User: The surface this minibinder covers takes in a strand of its target, the neighbouring loops and the end of the C-terminal helix. The target is an invasion associated locus B family protein from an unclassified Devosia.

Target sequence: MLGGLLLLALVTGPVSAQDAPVAAEPLQIGPANDSPQPWAINCSNEVGRDTIVCTMTQALVARDSNQRIIAATIYRPSPDAAALLRINLPHGILLQQGVDVSIDAGAPTRVPITIADQNGSYATLELTADLLVALQGGGLVTFGVKAANGEAVGFQLSLKGFTSAFAKL

Starting binder: DDDEVKLIIKIYLDEKGKVKIFHININNDKPFPIGKEELKFLESKGFSKKQIDQLIKKGILEVIN

This is the structural model for those sequences.
């Protein structure tokens, strides 16, 4: 009726510390979108309305996990408003200097980082007419930050297809 | 191949089975080609003619005969 518990202890000689697991291969970062142009278009209806709102997004991900590292989303907050660029940045950066946004070799625009959540930090930049001309004519946009260790880090996104994508907003 | 146009639609329904909200994702410069069968499909899922016309005007969809 009752079962007994038997303890077996096996003790052998000293156990060598195992080497730490081999570090994962170096983190590879690349575009989240593998289509002919890197800007993903997302369209949705406004809640309770027939109006359609479209946004354009490019993101870089860690290839081994598909974890988003950085994302840039361009949207209009209303149909007649200037477009905004929302930049989602990873944790572990120095927030005080914000993020430097530059197109190709152009002078950077410093954008404050104003919100942080579980997914990282956010900065928002109004796309003026001059910025739009630069984006539509440029090859790369660079987001410059400093890592927590003080290292300068730049994330580059391709502007291939920017004009065509923006026209759909 | 880079000639393939891909369009992904996620549709969220209300309690009555009508479209509450939808999300369209397209990763291509070219509009997605649609004919009458595709139009009927979208309408059957609750897309209004106004919504379809907006998607055409924005260059997301292109009507083919």
């Amino acid at each position: 009726m009752l079962g007994g518990l038997l303890l077996l202890a096996l003790v052998t000689g000293p156990v060598s510390a195992q080497d730490a697991p081999v570090a994962a291969e170096p983190l590879q970062i690349g575009p989240a979108n593998d289509s002919p142009q890197p800007w993903a278009i997302n369209c949705s209806n406004e809640v309770g309305r027939d109006t359609i709102v479209c946004t354009m997004t490019q993101a870089l991900v860690a290839r081994d996990s598909n974890q988003r590292i950085i994302a840039a989303t361009i949207y209009r907050p209303s149909p007649d408003a200037a477009a905004l660029l929302r930049i989602n940045l990873p944790h572990g950066i120095l927030l005080q200097q914000g993020v430097d946004v530059s197109i190709d070799a152009g002078a950077p625009t410093r954008v404050p980082i104003t919100i942080a959540d579980q997914n990282g930090s956010y900065a928002t930049l109004e796309l003026t007419a001059d910025l739009l001309v630069a984006l539509q004519g440029g090859g790369l946009v660079t987001f410059g930050v400093k890592a927590a260790n003080g290292e300068a880090v730049g994330f580059q996104l391709s502007l291939k297809g920017f004009t065509s994508a923006f026209a759909k907003l | 191949d880079d000639d393939e146009v891909k369009l992904i639609i996620k549709i969220y329904l209300d309690e009555k089975g009508k479209v509450k909200i939808f999300h369209i994702n397209i990763n291509n410069d070219k509009p997605f080609p649609i004919g009458k069968e595709e139009l009927k499909f979208l309408e059957s899922k609750g897309f209004s003619k106004k919504q379809i016309d907006q998607l055409i005007k924005k260059g997301i969809l292109e009507v083919i005969n």

How do they fit together?

Expert: All structures and outcomes here come from computation, with no affinity ever measured. The binder's second strand pairs with the target's backbone at I41 and C43, while its second helix rests against target D50, I52 and C54. Each design is compared with the parent sequence, meaning the best one so far.

User: In the binder's second strand, I21 grazes target S44, N45 and V47, and I24 pairs with the backbone of target C43. Is I21N/I24L predicted to be a stronger binder than the parent sequence, or a weaker one?

Expert: A stronger one, and it becomes the parent sequence. N21 hydrogen-bonds to the backbone of target N45 and lies against N45 and V47. L24 keeps the pairing and adds packing against target C43. Either could help, and this design cannot separate them.

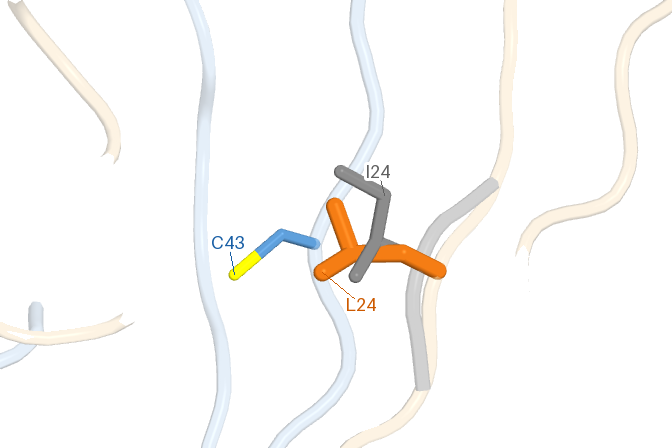
I24L beside target C43, with the old binder laid onto the new pose, the old side chain gray, the new one orange and the target blue. These views use one predicted model apiece and draw its polar contacts as dashes; only those that persist from model to model count as bonds in the text.

User: In a binder loop, G59 brushes target K168, and I60 rests on target C43 and K168. Is G59H/I60Y predicted to be worse at binding than the parent sequence?

Expert: Yes, far worse, with no reliable placement on the target. Two added rings may crowd this spot, or the turn may need glycine's flexibility.

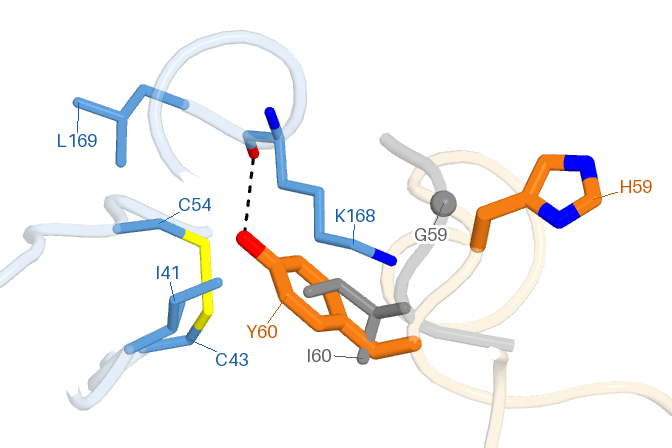
G59H/I60Y with target I41, C43, C54, K168 and L169.

User: I64, in the binder's tail, has no lasting target contact. Does I64A cost us any predicted binding?

Expert: No cost; binding holds, and the parent sequence stays. A64 touches target L2, while binder K58 loses its packing against target K168. The larger side chain seems dispensable.

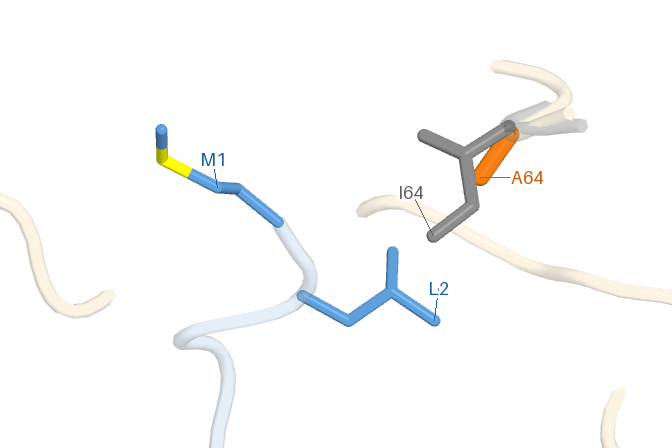
I64A with target M1 and L2.

User: E38, in the binder's first helix, makes no consistent contact, and G59 only brushes target K168. Tell me whether E38W/G59W affects modelled binding.

Expert: It seems to: binding weakens, and the pose is uncertain. Both designs that replace G59 lose ground, which hints that bulk fits poorly there, but neither changes it alone.

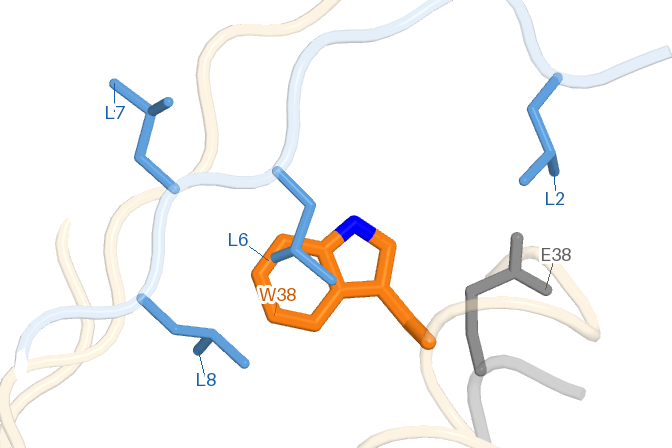
E38W laid onto the earlier pose, with target L2, L6, L7 and L8.

User: Q51, in the binder's second helix, lies against target D50 and I52. Is Q51E expected to bind less or more avidly than the parent sequence?

Expert: Less avidly, and no dependable pose emerges. Glutamate has nearly glutamine's shape, so repulsion between its negative charge and target D50 is a likely cause.

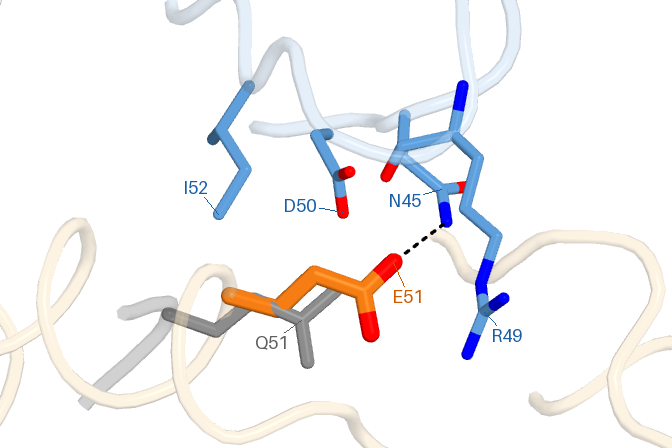
Q51E with target N45, R49, D50 and I52.

User: F22, in the binder's second strand, hydrogen-bonds through its backbone to target N45 and presses against N45 and I52. Which better describes F22E in the predictions, stronger or weaker?

Expert: Much weaker, with no clear binding position. The ring probably shields the hydrophobic side chain of target I52, a job that suits a charged carboxylate poorly.

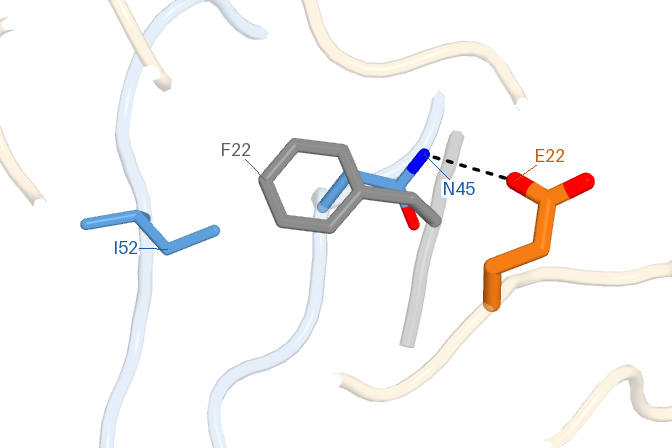
F22E with target N45 and I52.

User: On the same strand, binder L24 pairs with and packs against target C43. Is L24R computed to bind worse than the parent sequence?

Expert: Yes, much worse, and its contacts cannot be assigned with confidence. A long, charged arginine is probably hard to accommodate where the paired strands exclude water.

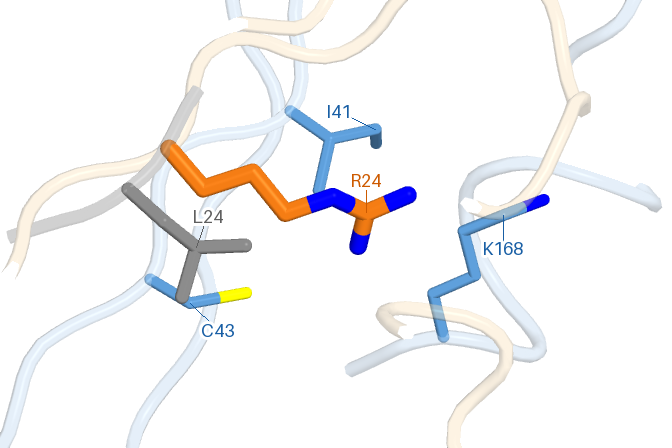
L24R laid onto the earlier pose, with target I41, C43 and K168.

User: I11, in the binder's first strand, has no persistent contact with the target. Does I11V cost anything in predicted binding?

Expert: No, binding holds. V11 makes no persistent contact either, and valine presumably preserves the strand, being similarly branched. The parent sequence keeps I11.

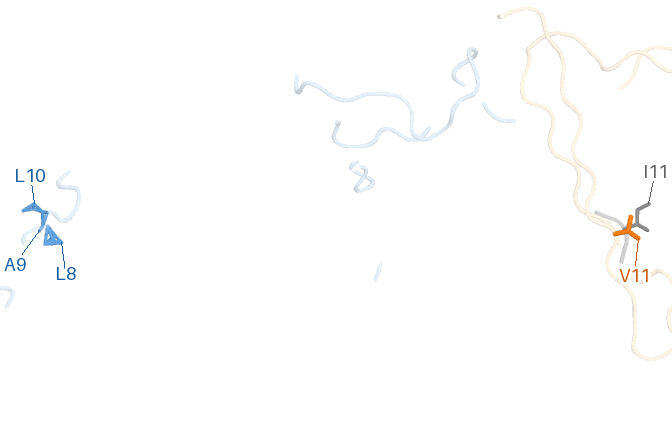
I11V with target L8, A9 and L10.

User: Further along that strand, binder L13 also lacks a regular partner on the target. Tell me whether L13G affects computed binding.

Expert: It doesn't appear to. G13 is just as unengaged, so removing the side chain probably takes little from the interface in this pose. The substitution is not carried forward.

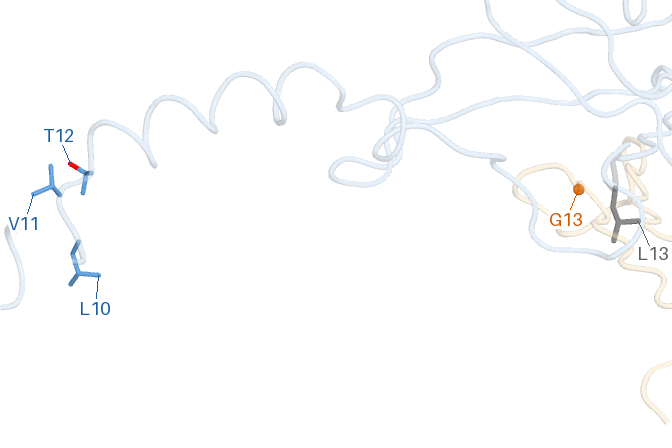
L13G with target L10, V11 and T12.

User: Binder N21 hydrogen-bonds to the backbone of target N45 and contacts N45 and V47. Is the reversion N21I predicted to bind less or more avidly?

Expert: Less avidly, without a trustworthy pose. Because binder L24 stays in place, this isolates a contribution from N21. The likely reason is its amide, which offers a hydrogen bond that isoleucine's side chain cannot.

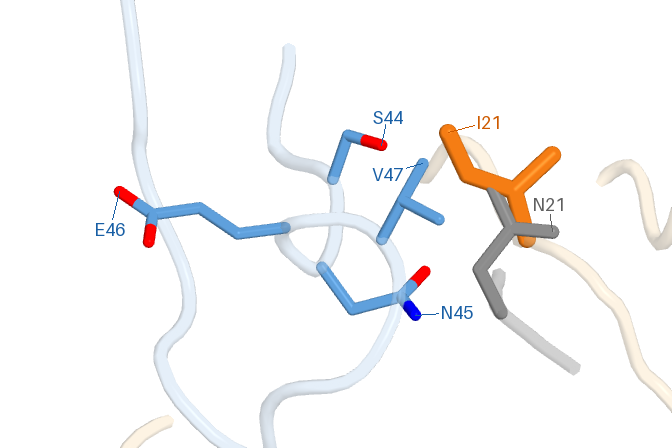
N21I with target S44, N45, E46 and V47.

User: Binder L24 sits against target C43, while I64 in the tail has no stable contact. Does L24Y/I64L make a stronger or a weaker predicted binder?

Expert: A far weaker one, whose placement is unresolved. Tyrosine may be too large for the space beside target C43. Position 64 tolerates alanine, so suspicion falls on L24Y, though the pair does not prove it.

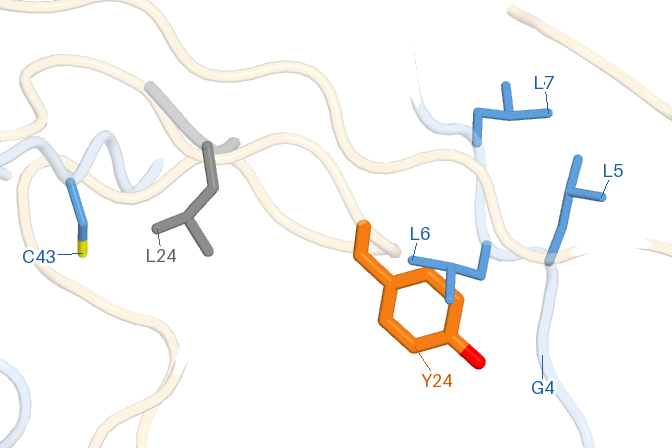
L24Y laid onto the earlier pose, with target G4, L5, L6, L7 and C43.

User: K20, in the binder's second strand, leans on target V47. Is K20I expected to be worse at binding than the parent sequence?

Expert: No, it's better, and K20I joins the parent sequence. I20 only skims target N45. Binder Q54 gains contact with target T51, while binder L55 and K58 lose packing against target I52 and K168, respectively. These contacts don't explain the gain, though isoleucine's preference for strands may contribute.

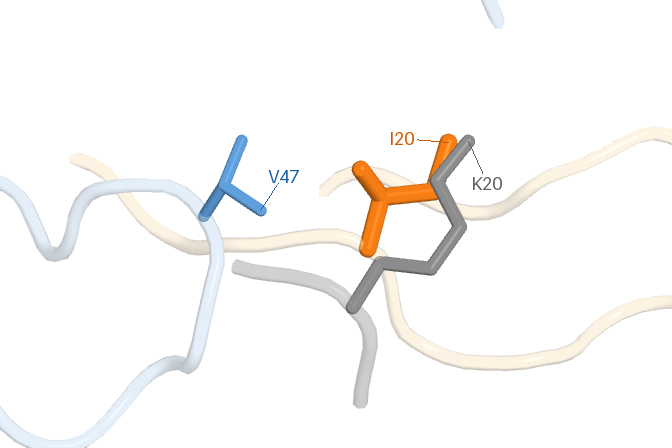
K20I with target V47.

User: Binder loop residue D29 touches target Q37 and S164, and its backbone bonds to K168. In the second helix, binder Q54 hydrogen-bonds to the backbone of target D50 and I52 and contacts T51 and I52. Does D29G/Q54E cost us any modelled binding?

Expert: Yes, a great deal is lost, and no convincing pose remains. Glutamate cannot donate hydrogen bonds as glutamine does and may repel target D50, while glycine may loosen the binder's loop. Either could be responsible.

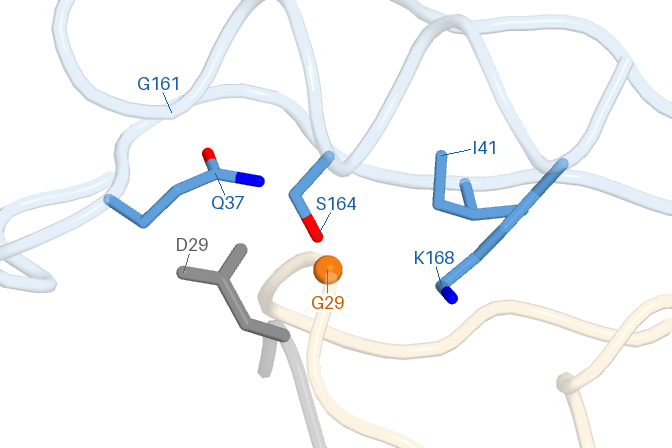
D29G with target Q37, I41, G161, S164 and K168.

User: L7, in the binder's first strand, pairs with the backbone of target L5 and L7 and touches target L6. Binder Q54 holds the target loop from D50 to I52. Tell me whether L7F/Q54K affects predicted binding.

Expert: It seems to: binding weakens sharply, leaving the arrangement in doubt. Designs with either charge at 54 fare badly, suggesting that the neutral amide matters, but each carries a second substitution.

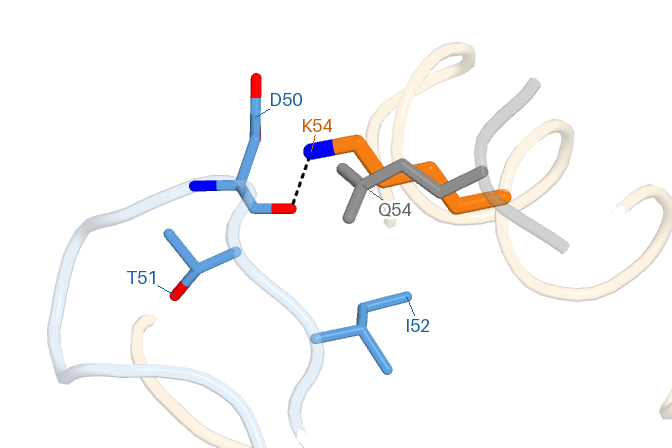
Q54K with target D50, T51 and I52.

User: Binder F22 still covers target N45 and I52, with a backbone hydrogen bond to N45. Should we expect F22Q to bind less or more avidly?

Expert: Far less avidly, with no well-defined pose. Neutral glutamine fares badly just as glutamate does, so losing the hydrophobic ring explains both better than charge does.

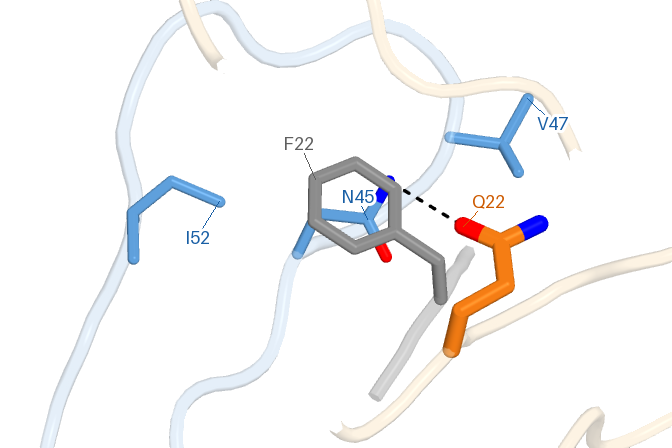
F22Q with target N45, V47 and I52.

User: In the first strand, binder I9 pairs with target L7 and A9 and rests on L6. In the second helix, binder L55 lightly touches target C43 and I52. Is I9L/L55M modelled as stronger or weaker than the parent sequence?

Expert: Much weaker. M55 packs against target I52, but L9 loses the pairing and only grazes target L7 and L8. Hydrogen bonds rearrange elsewhere, with binder N25 and Q51 releasing the backbone of target I41 and R49. Leucine may support the strand less well, although M55 could share the blame.

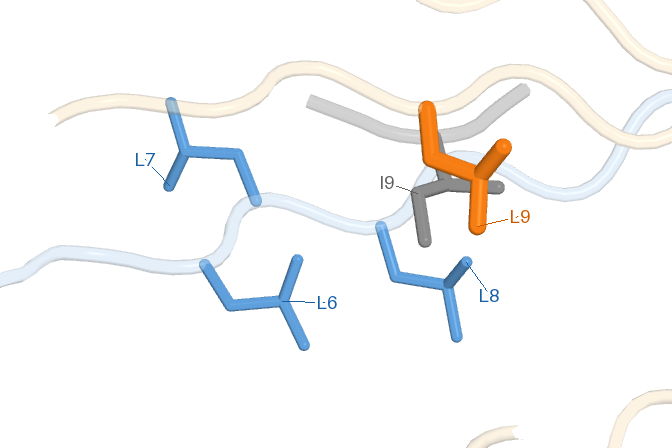
I9L with target L6, L7 and L8.

User: I26, in the binder's second strand, meets target I41 through both backbone pairing and packing. Is I26T predicted to bind worse?

Expert: Yes, far worse. T26 keeps both kinds of contact, the pose shifts, and binder N27 even gains contacts with target Q37, W39 and A40. The contacts alone don't explain the loss, but a smaller, polar threonine may cover target I41 less effectively.

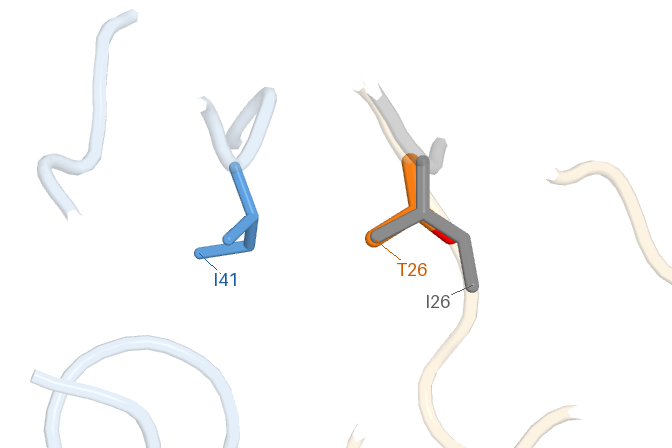
I26T with target I41.

User: K6, in the loop before the binder's first strand, just reaches target L5. Does K6P cost us anything in computed binding?

Expert: No, it gains a great deal and becomes the parent sequence. P6 itself only brushes target Q28, I29 and P31, but the pose shifts. Binder L7 now pairs with and packs against target I29, and binder E4 meets target P31. Some contacts go, including that of binder I60 with target C43. Proline restricts the backbone, which may favor pairing the first strand with this different stretch of the target.

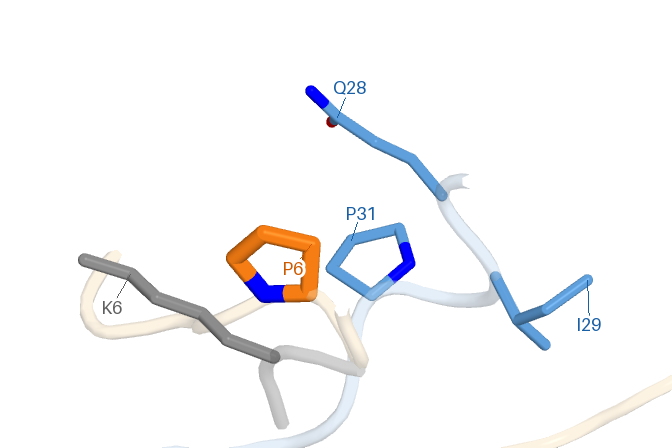
K6P with target Q28, I29 and P31, the old binder laid onto the new pose.

User: In this pose, binder I11 pairs with the backbone of target A24 and nestles against A24 and L27. Tell me whether I11F affects predicted binding.

Expert: It seems to: binding weakens. F11 keeps the pairing and the contact with target L27 but stops packing against A24. Binder N25 also loses packing against target N42, and binder N28 its hydrogen bond to target N33. The ring may fit this spot less snugly than isoleucine.

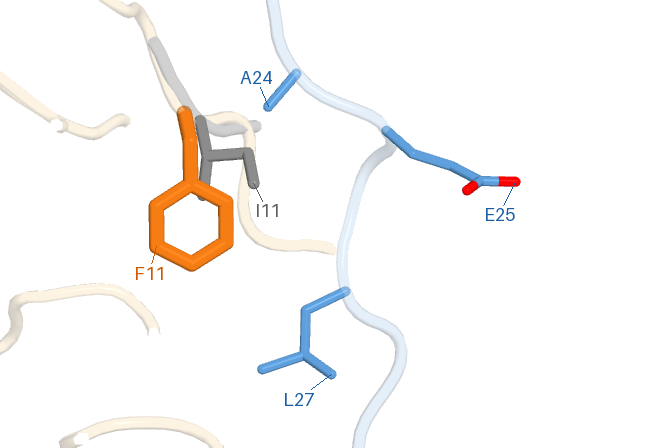
I11F with target A24, E25 and L27.

User: Which design is best overall?

Expert: The one carrying K6P/K20I/I21N/I24L. It is predicted to bind far better than the starting binder, and its interface is modelled with confidence.

Final binder: DDDEVPLIIKIYLDEKGKVINFHLNINNDKPFPIGKEELKFLESKGFSKKQIDQLIKKGILEVIN

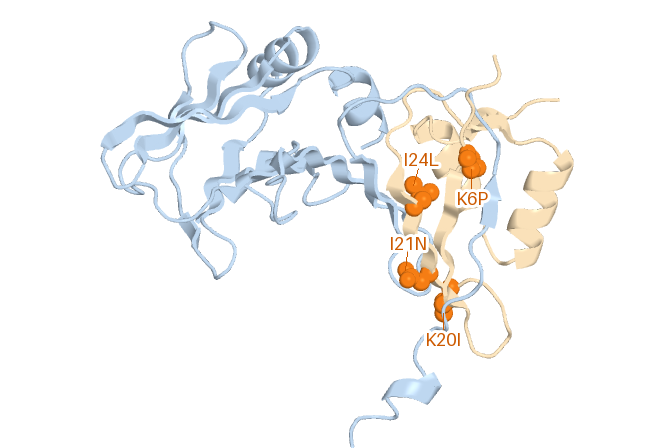
The whole final complex, with the target pale blue, the binder pale orange and the side chains that differ from the start as orange spheres.

User: What does this target want from a binder?

Expert: The predictions favor backbone pairing along two stretches of the target. The binder's second strand follows target I41 to N45 and does best with hydrophobic side chains at F22, L24 and I26, against target I52, C43 and I41, respectively. Alongside them, the favored choices are a hydrogen-bonding asparagine at binder position 21 and isoleucine over lysine at 20.

With proline at 6, binder L7, I9, I11 and L13 pair with target I29, L27, A24 and V22, and isoleucine suits position 11 better than phenylalanine. The tolerance for smaller residues at 11 and 13 belongs to the earlier pose and may not carry over. Near target D50, the predictions favor neutral glutamine at binder position 51 and, less certainly, at 54.

They argue against polar or charged replacements at binder positions 22, 24 and 26, and against negative charge beside target D50. Large rings at binder positions 24, 59 and 60 also look risky, though that evidence comes only from paired substitutions.